Fitting a minibinder to a Methanoregula protein

The surface this binder covers is mostly helical. Methionine, leucine and alanine side chains form an oily patch, with acidic residues along its border and a strand to one side offering backbone hydrogen bonds. It belongs to the Metanogen output domain-containing protein from Methanoregula.

Target sequence: MPDLKNIPDNVRWHYAAQCAAKLPALYEISFRDALGEKFAVLEQDIWMEIAKMVKEIAHTSSFPTGNAKEIAKAVQNATIILFGPEYGGEIMEVSDDGAVILVKRCPFLVHSDTLSSDHERAFSRCMALTLTAVPILNKDYTARFVRAMCTGDKRCEVKIEKKPPVSKKEEKTGVKK

The binder has 68 residues and meets this surface through its first helix, the following loop, and the end of its third helix and tail.

Starting binder: MSRERAKLIVYVSFFNKRVENGYGIDPDDPDVIELRELIERLRRDPDDLDEATYERMERLLHEQFMGR

Computed backbone of the complex, before any changes:
């Protein structure tokens, strides 16, 4: 009889990560007729909570988050841990303190295609996760999607960069509020 | 409900949540200020905004999530 300890950790991780990547599409399909657009709005809160897990993973694993490249790596590593190695990609430095996460294969999109789930909903999840995770990791940084496979591009490109400085009018002796 | 209106509702919801939590939004950005004003007008009267204004609102939201 097969014993659980005879199943390698990377195989166990693979099945757990596939489950995590597939569940969002299964929930959408199961609930979309009953909830319509309300499901998409409620799902945002779920993915904003998962963004907090990205920070927890980075903290527990001692991933640095002091600059754009480090934040991009932390997001990528946490996403691979949670959703599998197919979510991996490359990180490109695009300026002194700017980075892009490149993704060519996305398990969320694969499962959305298999289940005939809506690509706009898959993009909405990724947007809620990624655009929340970056400022949670470091409040001085923000992220934007340059390209997204869910909207028809060949790959995803998430640009991470420092937020613009506070305006000079706020630097005057005004009240902070 | 049209597909375009449904998409707008989702983007507005996410923008509002980012503003509420302070996630990557500059509250002094003129585009953010305008977008919040347009969202409030839409909340008060869904028929208050003309098509050109809806298109601007969509561009402002898109710029918050997508771009360069």
């Amino acid at each position: 009889m097969p014993d659980l300890k005879n199943i390698p950790d990377n195989v166990r991780w693979h099945y757990a990560a596939q489950c995590a990547a597939k569940l969002p599409a299964l929930y959408e399909i199961s609930f979309r007729d009953a909830l319509g657009e309300k499901f998409a709005v409620l799902e945002q809160d779920i993915w904003m909570e998962i963004a907090k897990m990205v920070k927890e993973i980075a903290h527990t694993s001692s991933f640095p988050t002091g600059n754009a490249k480090e934040i991009a790596k932390a997001v990528q590593n946490a996403t691979i841990i949670l959703f599998g190695p197919e979510y991996g990609g490359e990180i490109m430095e695009v300026s002194d303190d700017g980075a892009v996460i490149l993704v060519k294969r996305c398990p969320f999109l694969v499962h959305s295609d298999t289940l005939s789930s809506d690509h706009e909903r898959a993009f909405s999840r990724c947007m809620a996760l990624t655009l929340t995770a970056v400022p949670i990791l470091n409040k001085d940084y923000t992220a934007r999607f340059v390209r997204a496979m869910c909207t028809g591009d060949k790959r995803c490109e998430v640009k991470i960069e420092k937020k613009p400085p506070v305006s000079k009018k706020e630097e005057k002796t005004g009240v902070k509020k | 409900m049209s597909r375009e209106r449904a998409k707008l509702i989702v983007y507005v919801s996410f923008f509002n949540k980012r503003v509420e939590n302070g996630y990557g939004i500059d509250p002094d950005d003129p585009d953010v200020i305008e977008l919040r004003e347009l969202i409030e007008r839409l909340r008060r009267d869904p028929d208050d905004l003309d098509e050109a204004t809806y298109e601007r609102m969509e561009r402002l939201l898109h710029e918050q999530f997508m771009g360069r």

Every structure and outcome here is a computed prediction, untested by experiment. A script chooses each candidate's mutations and applies them to the working design, the best binder so far.

The first candidate combines R3N, Y23H and F65W. The binder's Arg3 forms salt bridges with target Asp118 and Glu120, while its loop residue Tyr23 rests on target Met48, Thr132 and Ile136. Phe65, in the third helix, covers target Met127 and Leu131 and hydrogen-bonds backbone to backbone with Phe145. Built from the starting design, this variant is predicted to be a far weaker binder. It has no reliable placement on the target, so the loss cannot be traced to any one mutation.

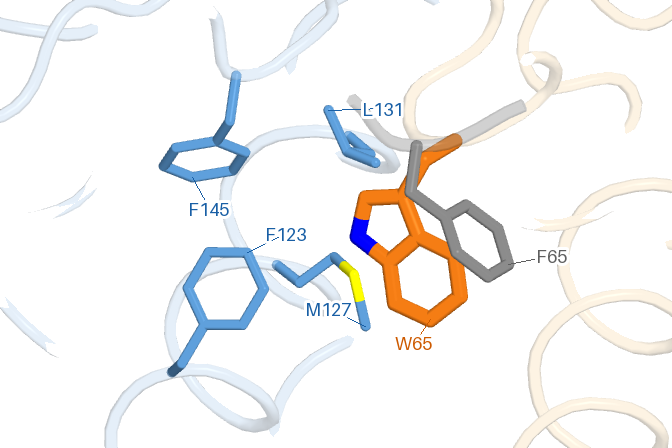
F65W overlaid on the earlier pose near target Met127, Leu131 and Phe145, with the old side chain gray, the new one orange and target residues blue. Each close-up shows one of several predicted models, with close polar atoms joined by dashes; only those that persist from model to model count as bonds in the text.

Y11R changes a first-helix tyrosine that lies against target Met127. With this mutation, the binder is expected to bind more readily, and it becomes the working design. Arg11 forms a salt bridge with target Glu120, suggesting that positive charge suits this acidic border. Elsewhere, binder Arg18 meets target Leu131, and binder Gly24 gains a backbone hydrogen bond to target Thr142.

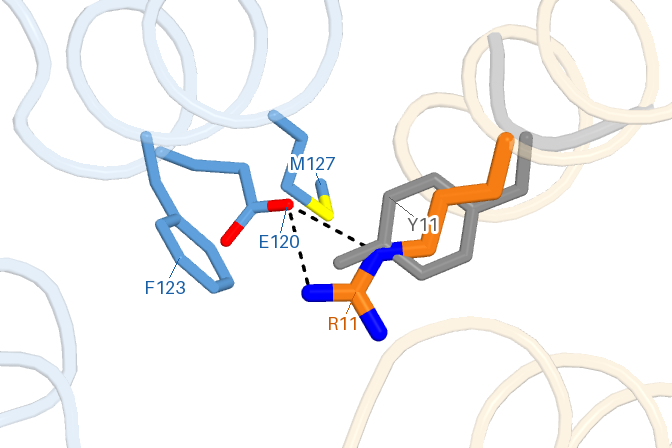
Y11R beside target Glu120, Phe123 and Met127.

R11S changes that arginine, Glu120's partner, while I25Y alters a loop residue with no lasting target contact. If both are introduced, predicted binding weakens. Ser11 makes no steady contact, and Tyr25 only grazes target Lys163. Binder Arg3 and Lys7 pair with Glu120 instead, but the recent Arg18 and Gly24 contacts disappear. Serine probably lacks the reach and charge to stand in for arginine, which stays.

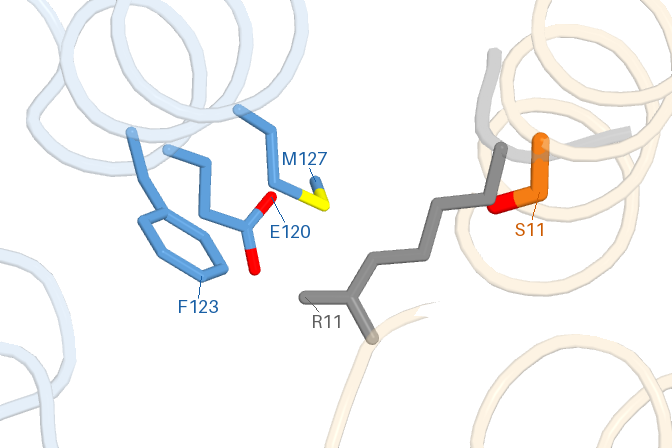
R11S beside target Glu120, Phe123 and Met127.

Next come K17E and E63Q. In the first helix, Lys17 forms a salt bridge with target Asp45, hydrogen-bonds to Gln44 and the Val41 backbone, and leans on Met48. Glu63, in the third helix, has a backbone hydrogen bond to target Arg144. Against the working design, this is modelled as a much weaker binder. No dependable pose emerges. Placing a negative charge near Asp45 is a plausible cause, though E63Q may contribute.

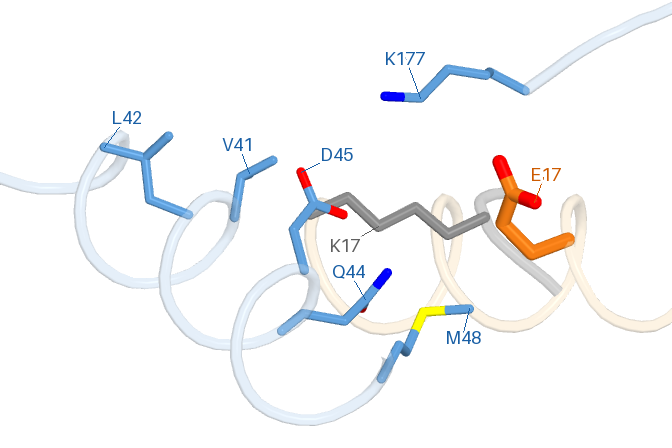
K17E near target Val41, Gln44, Asp45 and Met48.

Another candidate carries F14W, D28N and F65Y. Phe14 reaches from the first helix to target Gln44, Met48, Met127, Ala128 and Leu131. Phe65 shares that oily patch, and loop residue Asp28 brushes target Ser167. So changed, the binder is predicted to bind far less readily. Neither Trp14 nor Tyr65 keeps the Leu131 contact, although Tyr65 finds target Phe123, and Asn28 merely skims target Val166. The larger, more polar rings may fit the patch poorly.

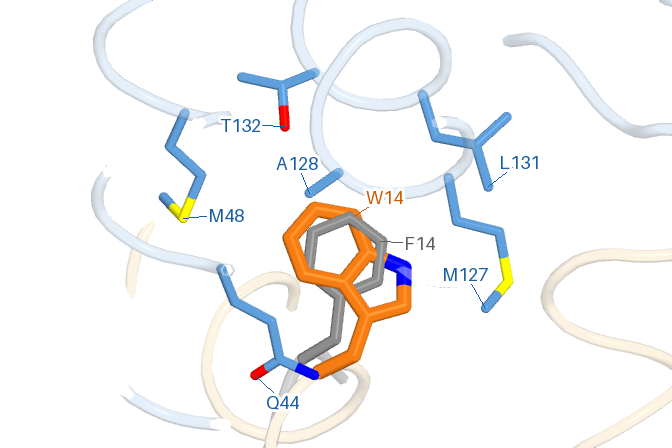
F14W among target Gln44, Met48, Met127, Ala128 and Leu131.

F14S replaces the same central phenylalanine, and D26E alters a loop residue lightly touching target Pro165. If these go in, binding is expected to weaken sharply. The binder cannot be placed with confidence. A small, polar serine would probably leave the oily patch uncovered, though its effect is not isolated here.

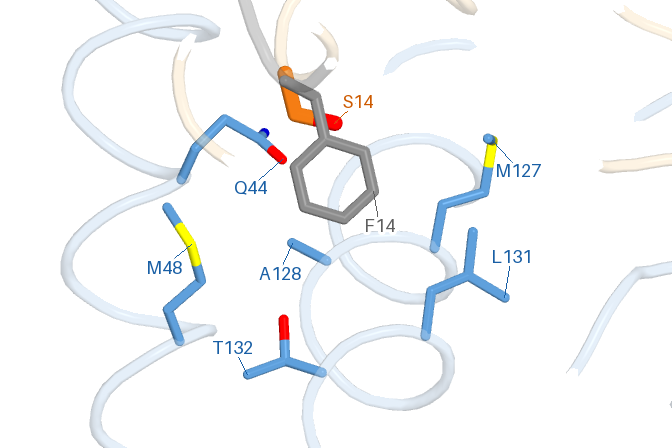
F14S among target Gln44, Met48, Met127, Ala128 and Leu131.

F14L alone puts leucine where that ring meets the patch. The resulting variant is predicted to be neither stronger nor weaker, and the working design keeps Phe14. Leu14 retains the backbone hydrogen bond to target Gln44 and still sits against Gln44, Met127 and Ala128, while giving up Met48 and Leu131. Apparently a smaller hydrophobic side chain can serve without being aromatic.

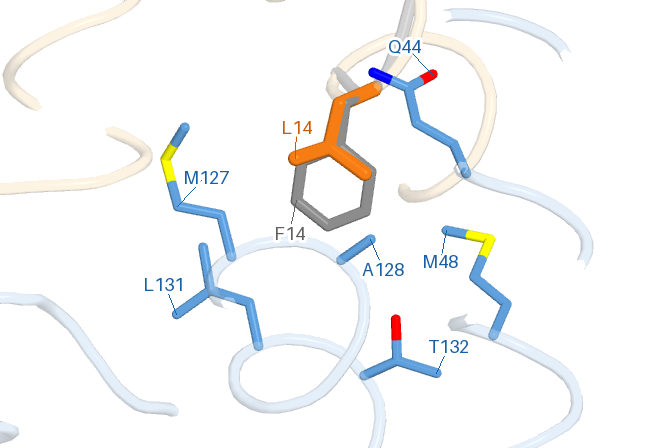
F14L among target Gln44, Met48, Met127, Ala128 and Leu131.

K17G, Y23I and D28V arrive together. Binder Lys17 pairs with target Asp45, Tyr23 covers target Met48, Thr132 and Ile136, and Asp28 sits at the fringe by target Ser167. The modelled binder now binds much less readily. Without a trustworthy pose, the reasons are guesses: glycine removes the lysine's side chain and tends to loosen helices, while isoleucine offers less surface than tyrosine.

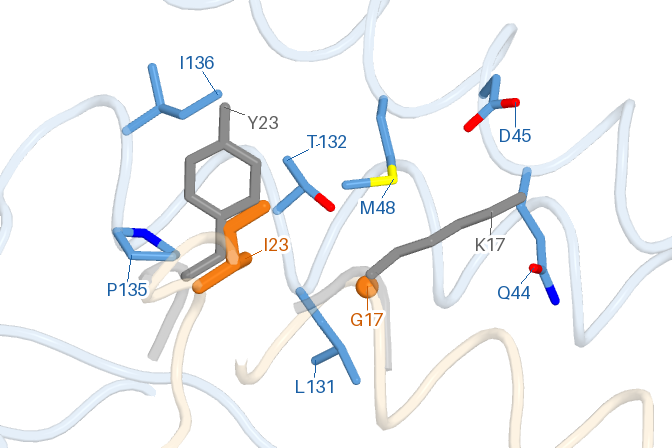
Y23I and K17G overlaid on the earlier pose near target Asp45, Met48, Thr132 and Ile136.

K7I, V10I and R18L all fall in the first helix. Lys7 lies against target Glu120, Val10 against target Ala40 with a backbone hydrogen bond to Gln44, and Arg18 against target Leu131. If all three are introduced, predicted binding improves, and they enter the working design.

Ile7 keeps the Glu120 contact, Ile10 additionally reaches target Glu37 and Arg121, and Leu18 lightly touches target Met48, Leu131 and Thr132. Extra nonpolar surface may outweigh the backbone hydrogen bonds lost at binder Gly24 and Gly67, but the credit belongs to the group.

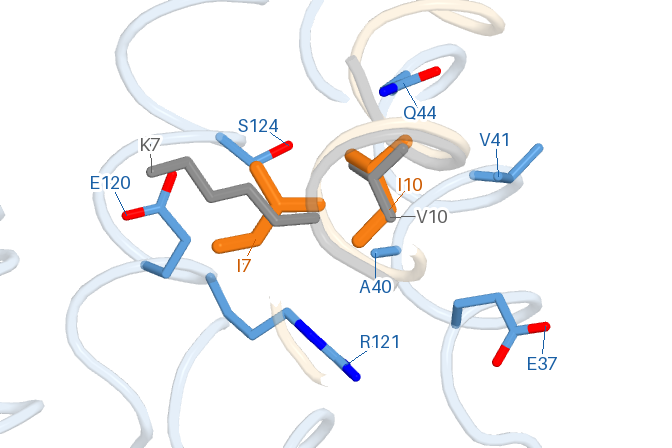
V10I and K7I near target Glu37, Ala40, Glu120 and Arg121.

I7L and N21D also change the first helix, where Ile7 rests on target Glu120 and Asn21 grazes target Met48. Built from the updated working design, this candidate is the weaker binder in the prediction. The new residues keep the same partners, so the contacts do not explain the decline.

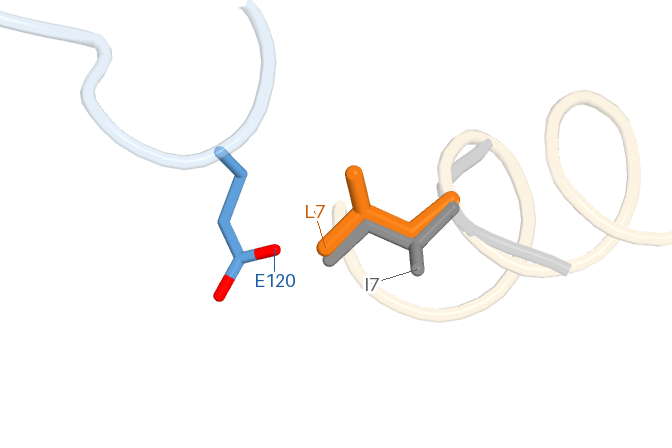
I7L beside target Glu120.

A6R is paired with a return of F14L. Binder Ala6 has no steady contact at this stage, while Phe14 still spans the oily patch. With this pair, the binder is predicted to bind more readily, and both are carried forward. Arg6 lies along target Glu37 and forms a salt bridge with it. Leu14 sits as it did earlier, and binder Lys17 loses its hydrogen bond to target Gln44. Since F14L alone is neutral, the salt bridge is the likelier source of the gain, although that comparison comes from an earlier design.

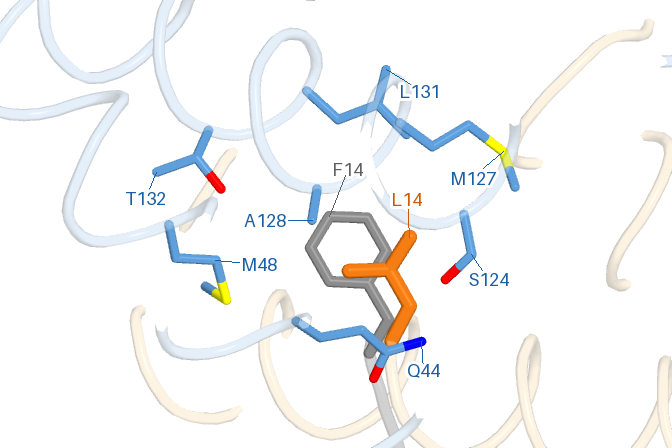
F14L near target Gln44, Ser124, Met127 and Ala128.

I10R and K17Y replace the isoleucine on target Glu37 and Ala40 and the lysine paired with target Asp45. If they are made, binding is expected to weaken. Arg10 gains a salt bridge to Glu37 and a hydrogen bond to target Ser124, but approaches the like charge of target Arg121. Tyr17 touches target Met48 and Thr132 and cannot replace the lysine's salt bridge. The binder shifts, and its Ser13 loses hold of target Val41 and Gln44. The new bonds seem not to repay these costs.

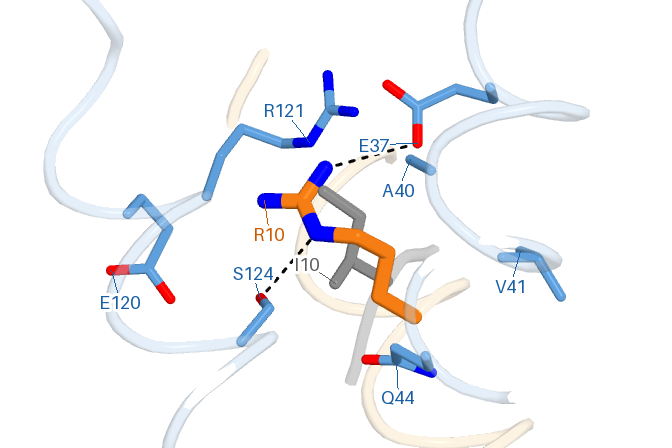
I10R near target Glu37, Ala40, Arg121 and Ser124.

The next candidate has R3Y, K17F and D26N. Binder Arg3 and Lys17 pair with target Asp118 and Asp45 respectively, and binder Asp26 has no regular partner. Relative to the working design, it is computed to be a far weaker binder. Its position on the target is uncertain, but trading both positive charges for neutral rings plausibly removes important anchors.

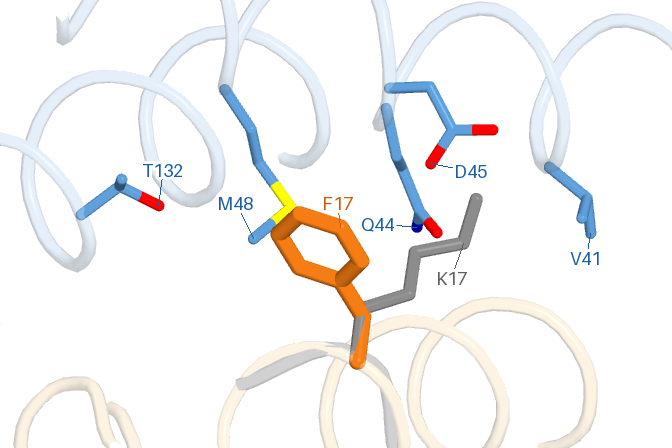
K17F overlaid on the earlier pose near target Val41, Gln44, Asp45 and Met48.

K17Y appears again, with P30A and R68E. Lys17 engages target Val41, Gln44, Asp45 and Met48, Pro30 in the second helix has no stable contact, and the binder's terminal Arg68 lies against target Arg144 with a backbone hydrogen bond. Thus mutated, the binder is predicted to bind far less readily. Tyr17 keeps only Met48, and Glu68 just brushes target Lys159. Losing the Asp45 salt bridge and the tail's hold on Arg144 may both matter.

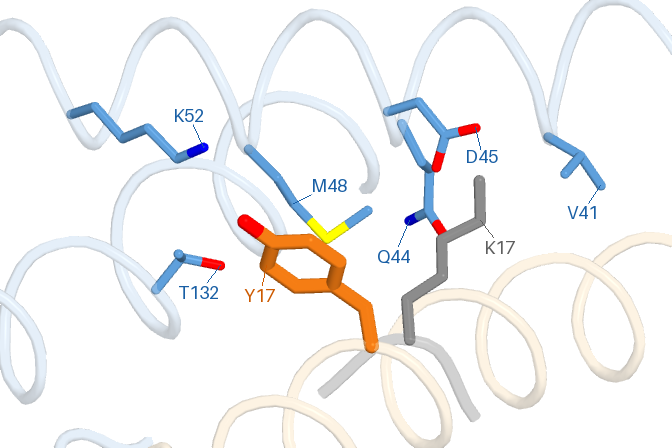
K17Y near target Val41, Gln44, Asp45 and Met48.

R11E reverses the charge of the binder arginine paired with target Glu120. If it is introduced alone, modelled binding weakens. Glu11 finds no lasting partner, and binder Arg3 moves from target Asp118 to Glu120. Together with the tyrosine and serine results, this suggests that position 11 benefits from a long, positive side chain.

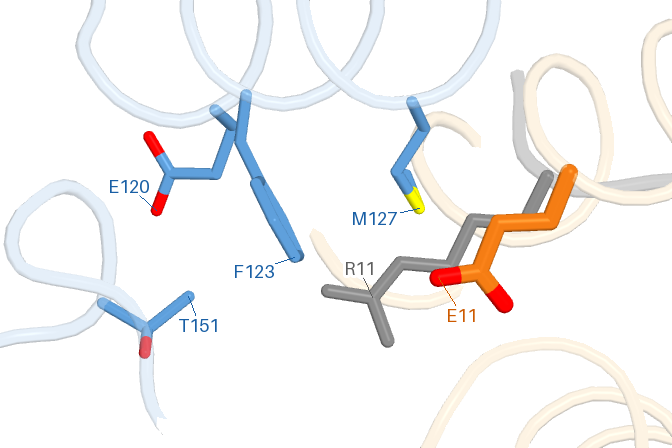
R11E beside target Glu120, Phe123 and Met127.

E4A, D28S and E63R involve binder Glu4 and Glu63, both now without steady target contact, and Asp28, which skims target Ser167. This variant is predicted to bind neither more nor less strongly, so the working design stands. None of the replacements engages the target consistently, which probably explains the tolerance.

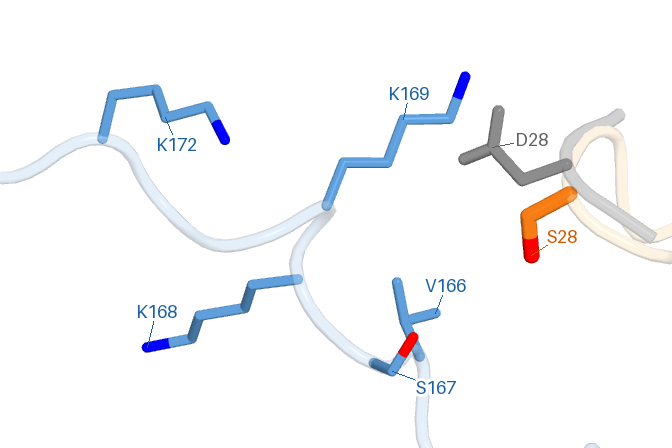
D28S near target Val166, Ser167 and Lys168.

E4A is also tried with R59E, in the third helix. Neither original residue holds on to the target. With these mutations, the binder is expected to bind as before, and they are not kept. Ala4 and Glu59 likewise find no partners, so their changes in charge seem to matter little.

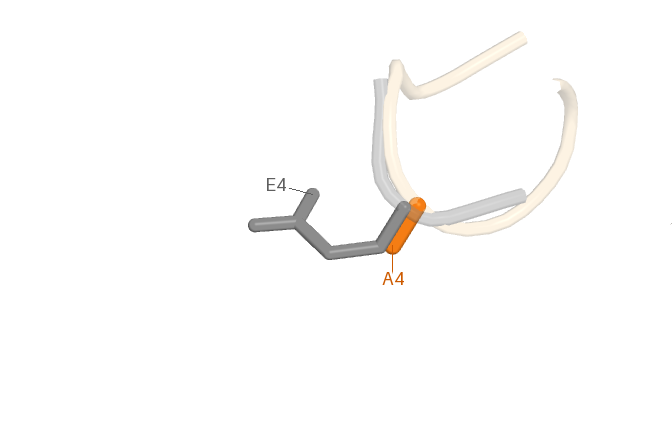
E4A, with no target residue close enough to be drawn.

The best design overall carries A6R, K7I, V10I, Y11R, F14L and R18L. It is predicted to bind far better than the starting design, with a confidently modelled interface.

Final binder: MSRERRILIIRVSLFNKLVENGYGIDPDDPDVIELRELIERLRRDPDDLDEATYERMERLLHEQFMGR

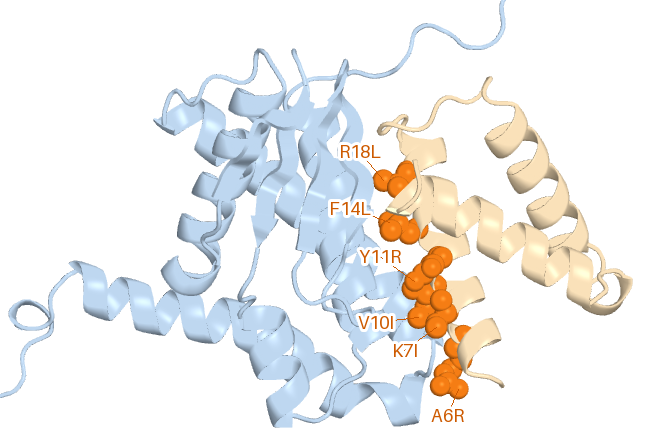
The final complex, with the target pale blue, the binder pale orange and side chains that differ from the start as orange spheres.

For this target, the predictions favor a first helix that meets the acidic border with long, positive side chains. Binder Arg3, Arg6, Arg11 and Lys17 pair with target Asp118, Glu37, Glu120 and Asp45, respectively. The evidence is cleanest at position 11. Every candidate that replaces Lys17 also fares worse, though always with other mutations present.

Between those charges, the predictions favor medium-sized hydrophobic residues: isoleucine at binder positions 7 and 10 and leucine at 18, adopted as a group, and leucine or phenylalanine at 14. The binder's Ser13 keeps a hydrogen bond to target Gln44. Its Tyr23, Phe65 and Met66 extend the nonpolar cover, while the Phe65 backbone and Arg68 hold the target's strand at Phe145 and Arg144.

The predictions disfavor acidic residues facing the acidic border, and combinations that put serine or tryptophan at binder position 14, bring arginine to position 10, or replace Tyr23 or Phe65. Binder positions 4, 28, 59 and 63, which have little contact in the final complex, appear to leave more room for choice.